# Reading a nanobody's interface with a TPR repeat protein

The surface this nanobody covers is mostly helical, mixing tyrosines and other nonpolar side chains with polar and charged ones. It belongs to a TPR repeat protein from an uncultured bacterium. All structures and binding outcomes here are computer predictions, not measurements.

Target sequence: MKMTINLRKVLFFLLTLCLIGSAYAQDTALKEAEVAYTKEDYAKAIELYEGILKSNGESAAVYYNLGNTYYKAGKIAPAILNYERCLLLDPGDSDARFNLQMARQKTRAGW

Starting nanobody: QVQLQESGGGLVQAGGSLRLSCAVSGSTVSDYFMGWYRQAPGKQREFVASISIGGSTNYRDSVKGRFTISRDNAKNTVYLQMNSLKPEDTAVYYCNAEQLSLSSGSPGRDYWGQGTQVTVSS

Computed backbone of the complex, before any changes:
């Protein structure tokens, strides 16, 4: 009996499982980052958000959340950077634009 | 509509103390990142102290150890206790309430009071 295992179908199935696993891991990391932010554990939230960018590529939503996290941590320069990166990807984000202006005001006020 | 009203300013001799109050109306103070800023004539407005929604505080280096920010949720009020006052603390002090949204489309909030004068004489 000739073994005619369809390697393309096996590879497709394994790739599908990897994609499902990756999506699940990203959703878990996003939820963990939001929990850390709510608990004011900004170092953990930053680590988680930056890990998502590294693993899954750029995201306007993650840059926005990371900007908010740096802002709340009192790290105004990184906050500005992440808001600007958000606006490069999503120029119409009025929340990011407003928060960026607030961050720039804090820089001028000597935060 | 949200309004911030500062009070408690005045004339005080160097080394003295004052307590500023910021009464919030139209919203709940614990929903905001609250801050005190000050502006002397001819100078840029500068940060003095902040208190986060969770109660974490931050201070300008020159006031650390002398000033204390606090929040009384029952009175919907933020305070700035100012001890060991110096002539360089002379300024108009402003209360600020700000709100960021992490994941919603809610617009940000940036409210300011009218200010209260603090004058420290030598």
């Amino acid at each position: 009996m000739k073994m005619t295992i369809n390697l393309r179908k096996v590879l497709f199935f394994l790739l599908t499982l990897c994609l499902i696993g990756s999506a699940y891991a990203q959703d878990t990391a996003l939820k963990e980052a939001e929990v850390a932010y709510t608990k004011e554990d900004y170092a953990k939230a930053i680590e988680l958000y930056e890990g998502i960018l590294k693993s899954n590529g750029e995201s306007a939503a993650v840059y926005y959340n990371l900007g908010n996290t740096y802002y709340k941590a009192g790290k105004i320069a990184p906050a500005i950077l992440n808001y600007e990166r958000c606006l490069l990807l999503d120029p119409g984000d009025s929340d990011a634009r407003f928060n960026l202006q607030m961050a720039r005001q804090k820089t001028r006020a000597g935060w | 509509q949200v309004q911030l009203q500062e009070s408690g300013g005045g004339l005080v001799q160097a080394g003295g103390s004052l307590r500023l109050s910021c009464a919030v109306s139209g919203s709940t103070v614990s929903d905001y990142f609250m801050g005190w800023y000050r502006q002397a004539p001819g100078k840029q407005r500068e940060f003095v102290a902040s208190i986060s929604i969770g109660g974490s505080t931050n201070y300008r280096d020159s006031v650390k150890g002398r000033f204390t920010i606090s929040r009384d949720n029952a009175k919907n009020t933020v305070y700035l206790q100012m001890n060991s006052l110096k002539p360089e603390d002379t300024a108009v002090y402003y209360c600020n309430a700000e709100q960021l949204s992490l994941s919603s489309g809610s617009p940000g909030r940036d409210y300011w009071g009218q200010g209260t004068q603090v004058t420290v004489s030598s």

Residues are numbered sequentially along each chain, not by an antibody scheme. Every swap is in the binder, and each variant is built on and compared with the current lead, initially the starting nanobody.

## S50T/L100E

Will the target be bound less tightly after S50T/L100E?

Prediction: Yes, far less tightly.

In the current lead, S50 in CDR2 rests against target W111, and L100 in CDR3 nestles among target N68, Y71, K72, N99 and M102. The variant has no reliable pose. Burying a charge at 100 may be costly, but the swaps cannot be separated.

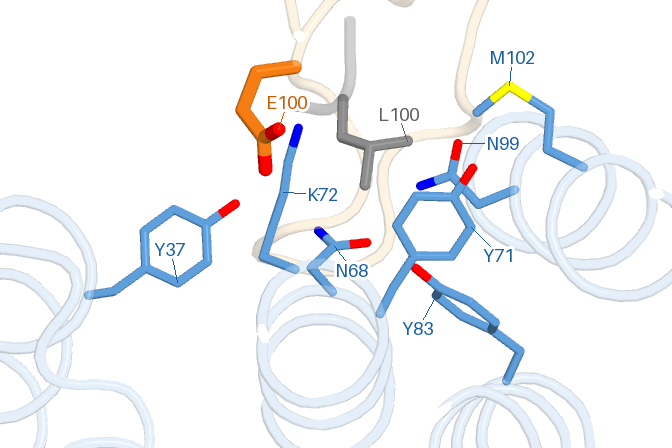
L100E near target N68, Y71 and K72, with the old side chain gray, the new one orange and target residues blue. In every panel, a dashed line is a polar contact in that particular model; the text counts only contacts that most of the models share.

## L100Y

Good or bad for binding: L100Y?

Prediction: Very bad.

Leucine's packing gives way to an uncertain pose. Tyrosine's long, rigid side chain may not fit the same space.

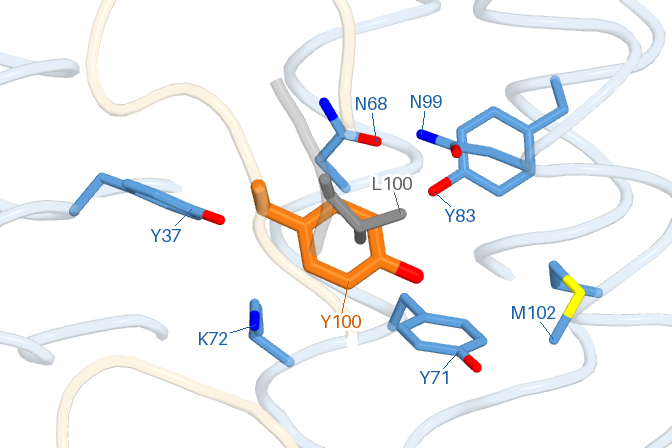
L100Y with target Y71, K72 and M102.

## S56Y/S103K

True or false: S56Y/S103K would cost the binder some of its binding to the target.

Prediction: False; it gains binding.

In CDR3, S103 hydrogen-bonds to target E34. K103 instead forms salt bridges with target D93 and D95, packs against target Y64 and bonds to it through the backbone. Binder S101 gains target D95 and F98 but loses N68, while binder L102 leaves target E34 and Y37.

In CDR2, S56 grazes target E40 and Y56 makes no lasting contact. Lysine's complementary charge is thus the likelier cause, though it is not tested alone. Both swaps enter the current lead.

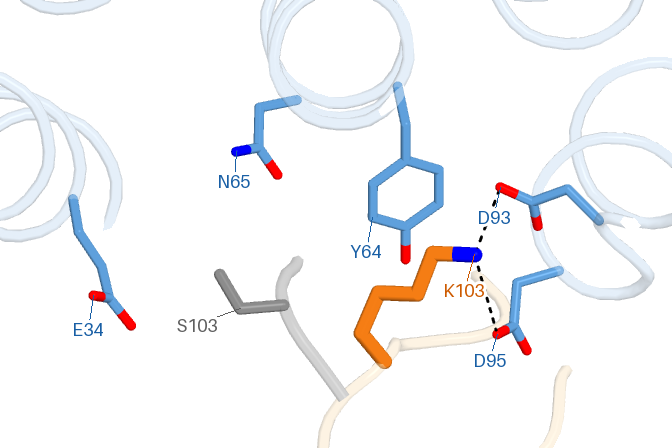
S103K with target E34, Y64, D93 and D95.

## G108D

Is the interaction with the target likely to be reinforced by G108D?

Prediction: No, likely badly undermined.

G108 in CDR3 only brushes target F98, and with aspartate no convincing pose emerges. The loop may need glycine's flexibility, or the acid may be repelled by target D95.

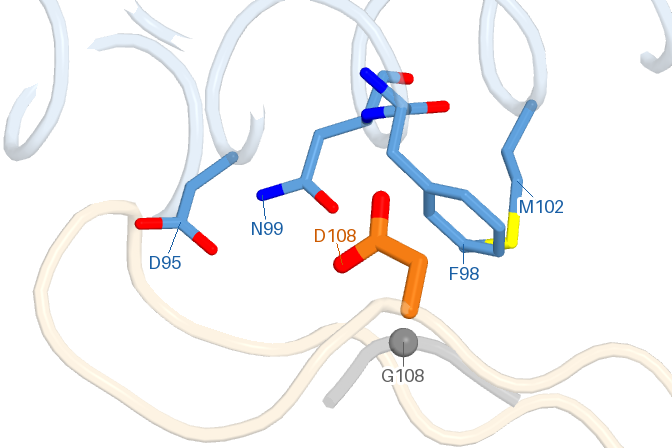
G108D with target D95 and F98.

## I53V

I53V: keep or toss, binding-wise?

Prediction: Either. Binding is about the same.

I53 in CDR2 skims target E40 and K72, and V53 skims only E40. One carbon fewer seems to matter little at this edge. The current lead retains isoleucine.

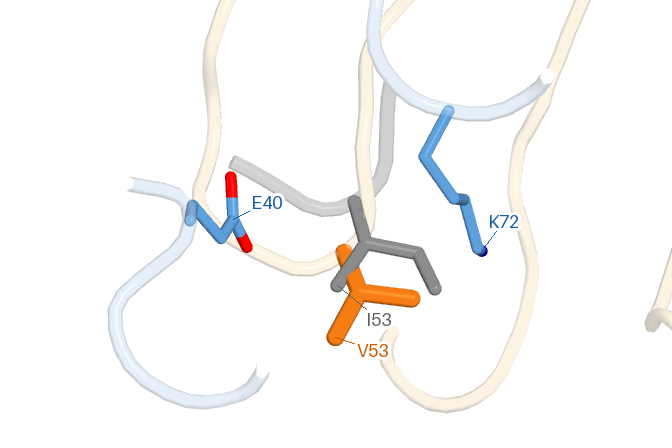
I53V with target E40 and K72.

## G54K/K103Y

Will the target be bound less tightly after G54K/K103Y?

Prediction: No, more tightly.

G54 in CDR2 hardly reaches target E40 in the current lead. K54 packs against it, bonds to it through the backbone, and also hydrogen-bonds to the backbone of target T38.

Y103 gives up lysine's salt bridges but lies across target A61, Y64, D93 and D95, keeping the backbone bond to Y64 and hydrogen-bonding to D93. A broad ring with a polar tip plausibly suits this mixed patch. Either swap could drive the gain, and both join the current lead.

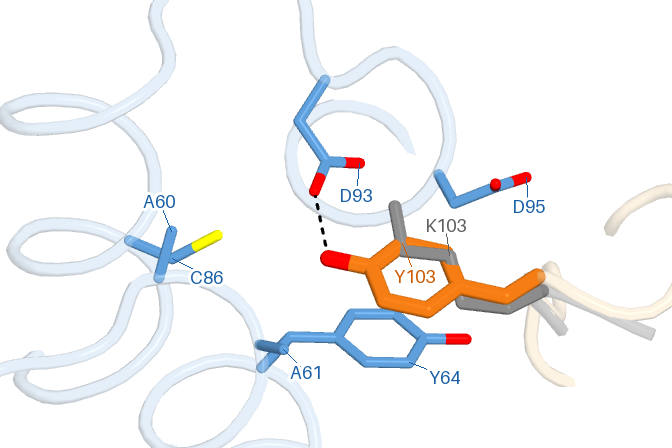
K103Y with target A61, Y64, D93 and D95.

## L100D

Good or bad for binding: L100D?

Prediction: Decidedly bad.

The model cannot place this variant with confidence. Short, charged aspartate is probably a poor substitute for leucine's hydrocarbon against target Y71 and M102, even with target K72 nearby.

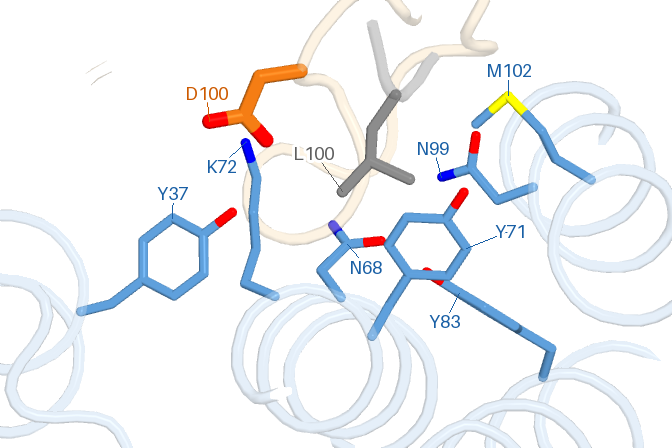
L100D with target Y71, K72 and M102.

## F33L

True or false: F33L would cost the binder some of its binding to the target.

Prediction: False; binding improves.

F33 in CDR1 packs against target W111, whereas L33 only grazes W111 and K106. Binder L100 also loses target M102. These thinner contacts do not explain the gain. F33L becomes part of the current lead.

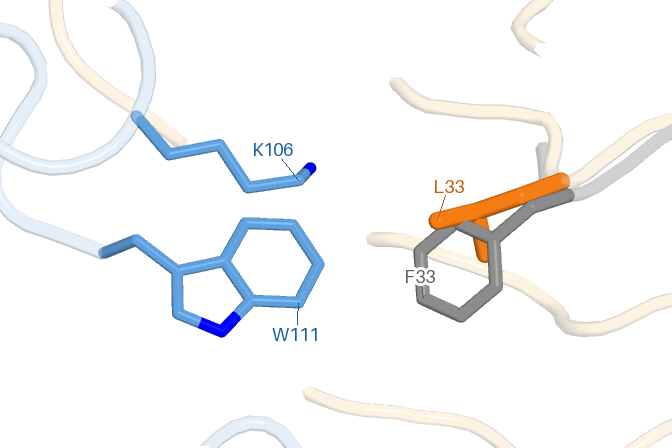
F33L with target K106 and W111.

## N58I

Is the interaction with the target likely to be reinforced by N58I?

Prediction: No, likely severely undermined.

N58 in CDR2 makes only glancing contact with target W111, yet isoleucine leaves the pose uncertain. So faint a contact does not account for the loss.

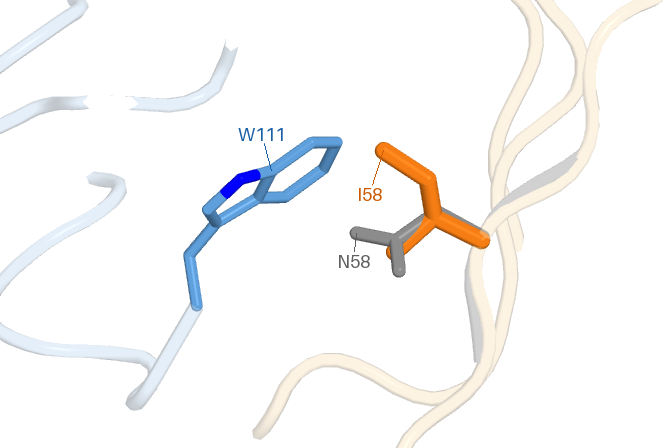
N58I beside target W111.

## S101V/L102F

S101V/L102F: keep or toss, binding-wise?

Prediction: Toss; binding worsens greatly.

S101 hydrogen-bonds to target D95, bonds through its backbone to target Y64 and N99, and packs against target F98. L102 only skims the surface. The variant lacks a dependable pose. Losing serine's hydroxyl is a plausible cause, though phenylalanine's bulk could contribute.

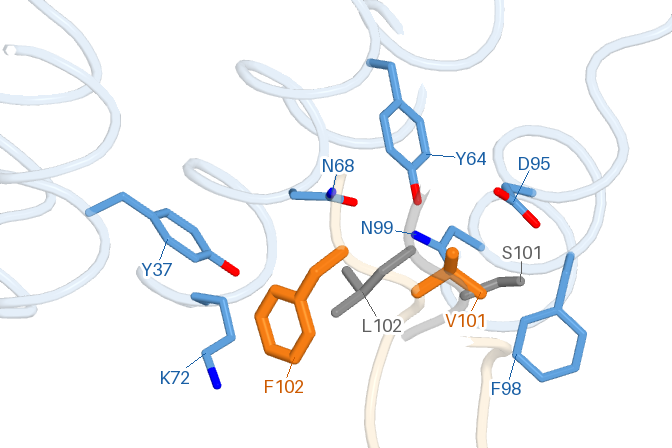
S101V/L102F with target Y64, D95, F98 and N99.

## K54N/Y103V

Will the target be bound less tightly after K54N/Y103V?

Prediction: Yes, much less tightly.

N54 preserves lysine's packing on target E40 and adds a hydrogen bond. V103, however, loses all of tyrosine's contacts and merely brushes target N65. Binder L100 regains target M102, while S101 loses target F98. Position 103 looks the likelier source of the drop.

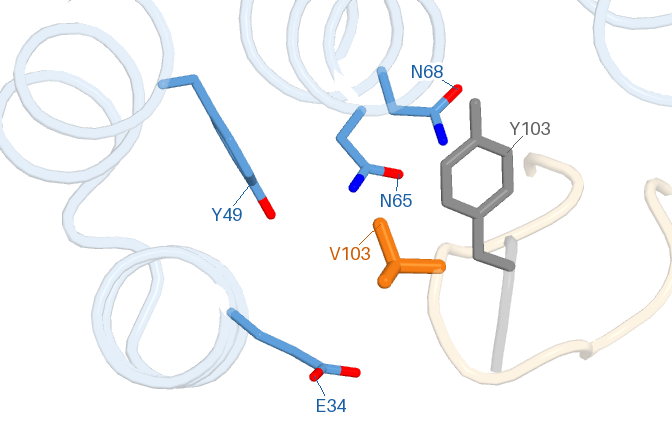
Y103V with target E34, N65 and N68.

## L100E/Y103A

Good or bad for binding: L100E/Y103A?

Prediction: Very bad.

The binder takes a different pose. E100 trades leucine's packing for a salt bridge with target K72, and A103 scarcely reaches target Y64 and N99. One charge pair apparently cannot replace two well-packed side chains.

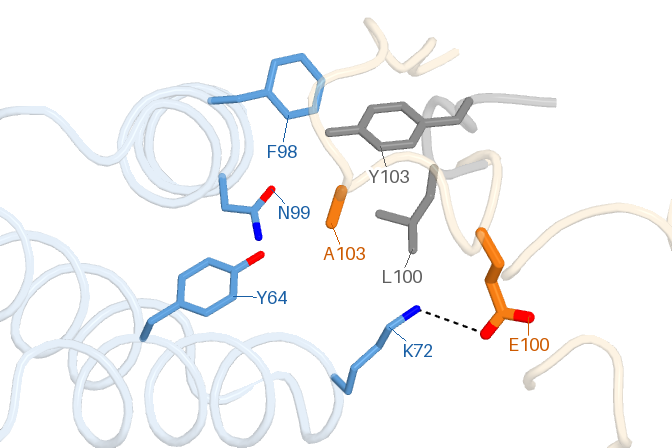
L100E/Y103A with target Y64, K72 and N99.

## L100M/Y103E

True or false: L100M/Y103E would cost the binder some of its binding to the target.

Prediction: True, much binding is lost.

M100 packs much as leucine does, exchanging target K72 for M102. E103 loses tyrosine's contacts and only grazes target D95. An acid facing an acidic patch is the likelier problem, so methionine's own effect remains unclear.

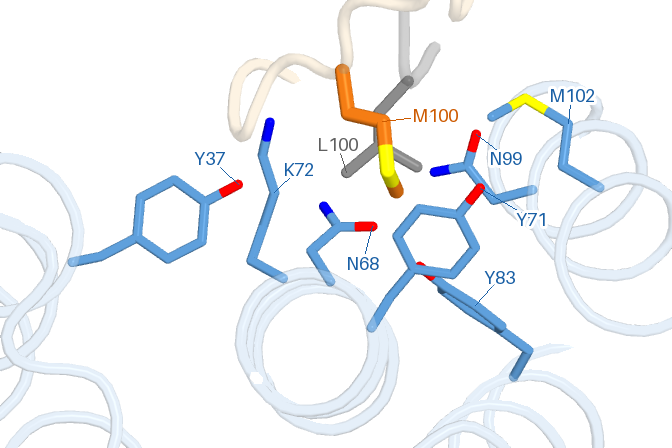
L100M with target N68, Y71, N99 and M102.

## L100F/L102Q

Is the interaction with the target likely to be reinforced by L100F/L102Q?

Prediction: No, likely greatly undermined.

No trustworthy pose replaces L100's packing and L102's light contact with target Y64, N68 and D95. As with tyrosine, a ring at 100 may fit poorly, though glutamine could share the blame.

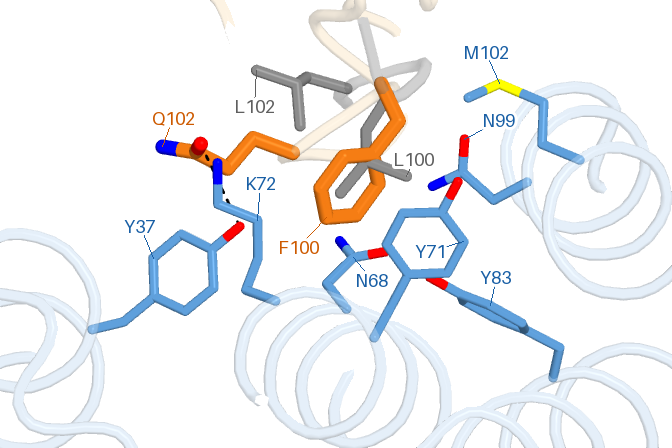
L100F/L102Q with target N68, Y71 and K72.

## N58G/R109K

N58G/R109K: keep or toss, binding-wise?

Prediction: Toss; binding falls sharply.

G58 loses asparagine's faint contact with target W111, while K109 in CDR3 skims target F98 and M102 just as arginine does. Elsewhere, binder Y103 loses both hydrogen bonds and S101 leaves target F98. Either swap may unsettle CDR3 indirectly.

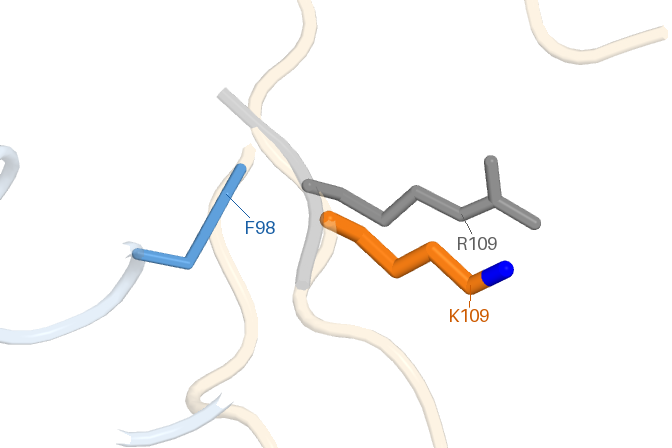
R109K beside target F98.

## Y56L/L102G

Will the target be bound less tightly after Y56L/L102G?

Prediction: Yes, far less tightly.

Y56 only brushes target E40, and L102 is similarly peripheral, yet the variant's pose is uncertain. Contacts explain little here; glycine might loosen the loop between binder S101 and Y103.

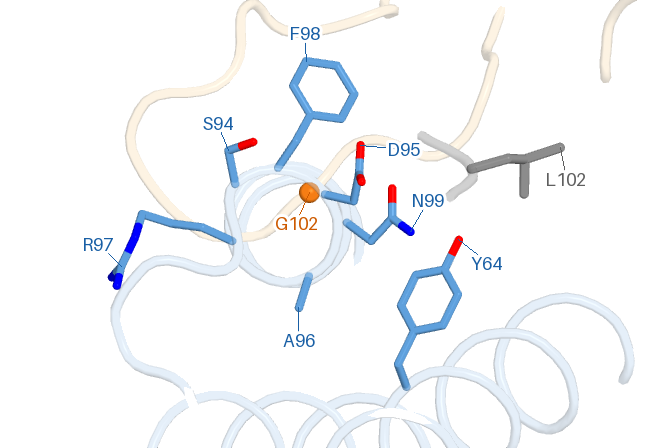
L102G with target Y64, D95 and N99.

## Y103L

Good or bad for binding: Y103L?

Prediction: Very bad.

L103 still packs against target Y64 but loses A61, D93, D95 and both hydrogen bonds. This lone swap shows that tyrosine matters in the model, probably because of its reach and hydroxyl.

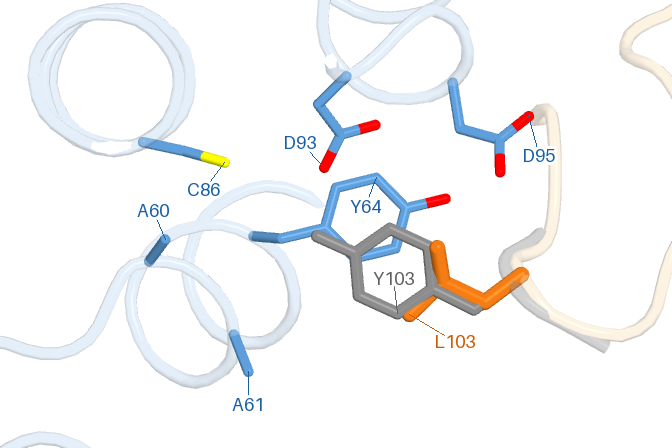
Y103L with target A61, Y64, D93 and D95.

## L100V

True or false: L100V would cost the binder some of its binding to the target.

Prediction: True, and the loss is large.

V100 keeps target N68, Y71 and K72 but misses N99. Binder S101 leaves target D95 and F98 for N68, and binder L102 returns to target E34 and Y37, echoing the starting design. Leucine's length and shape may help seat the loop.

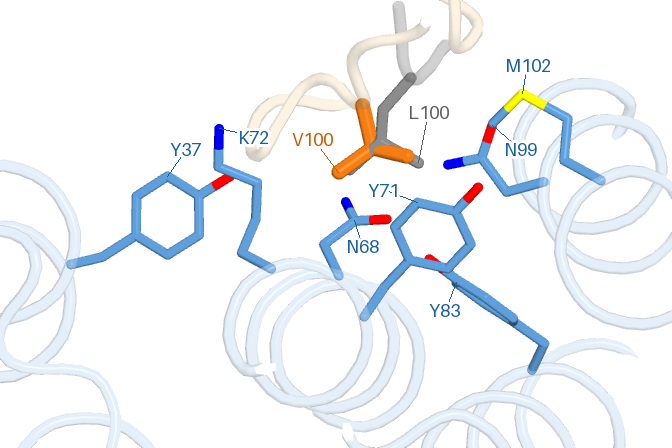
L100V with target N68, Y71, K72 and N99.

## What this target wants from a binder

The best design carries F33L/G54K/S56Y/S103Y. It is predicted to bind far better than the start, with a confidently modelled interface.

Final nanobody: QVQLQESGGGLVQAGGSLRLSCAVSGSTVSDYLMGWYRQAPGKQREFVASISIKGYTNYRDSVKGRFTISRDNAKNTVYLQMNSLKPEDTAVYYCNAEQLSLYSGSPGRDYWGQGTQVTVSS

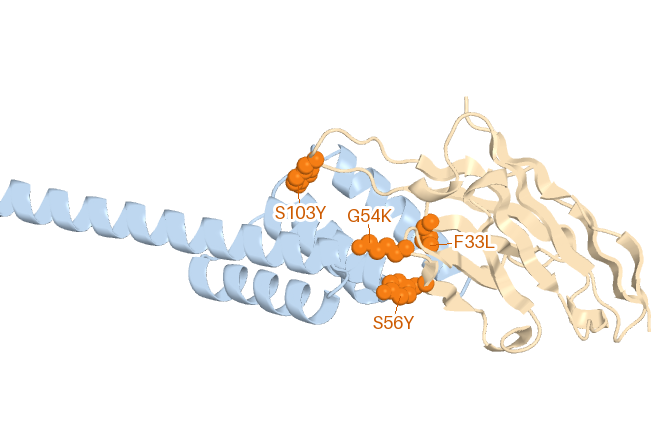
The final complex, with the target pale blue, the binder pale orange and side chains that differ from the start as orange spheres.

The predictions favor an interface centered on CDR3. Position 100 prefers leucine against target N68, Y71, K72 and N99, with tyrosine, aspartate and valine each faring much worse alone. Position 101 appears suited to a small hydrogen-bonding side chain beside target D95. Position 103 favors tyrosine spanning target Y64, D93 and D95, although lysine also features in an improved variant.

Around this core, the modelled binder uses K54 against target E40 and prefers leucine to phenylalanine at 33. Binder E98 pairs with target K106 and hydrogen-bonds to target Y71, while binder Y37, F47 and S50 cover target A109 and W111. These latter contacts persist from the start, though none is tested alone.

The predictions discourage acids or aromatic rings at 100, and small, purely aliphatic or acidic side chains at 103. They also favor leaving N58 and G108 alone, since even a residue with little target contact can be costly to replace.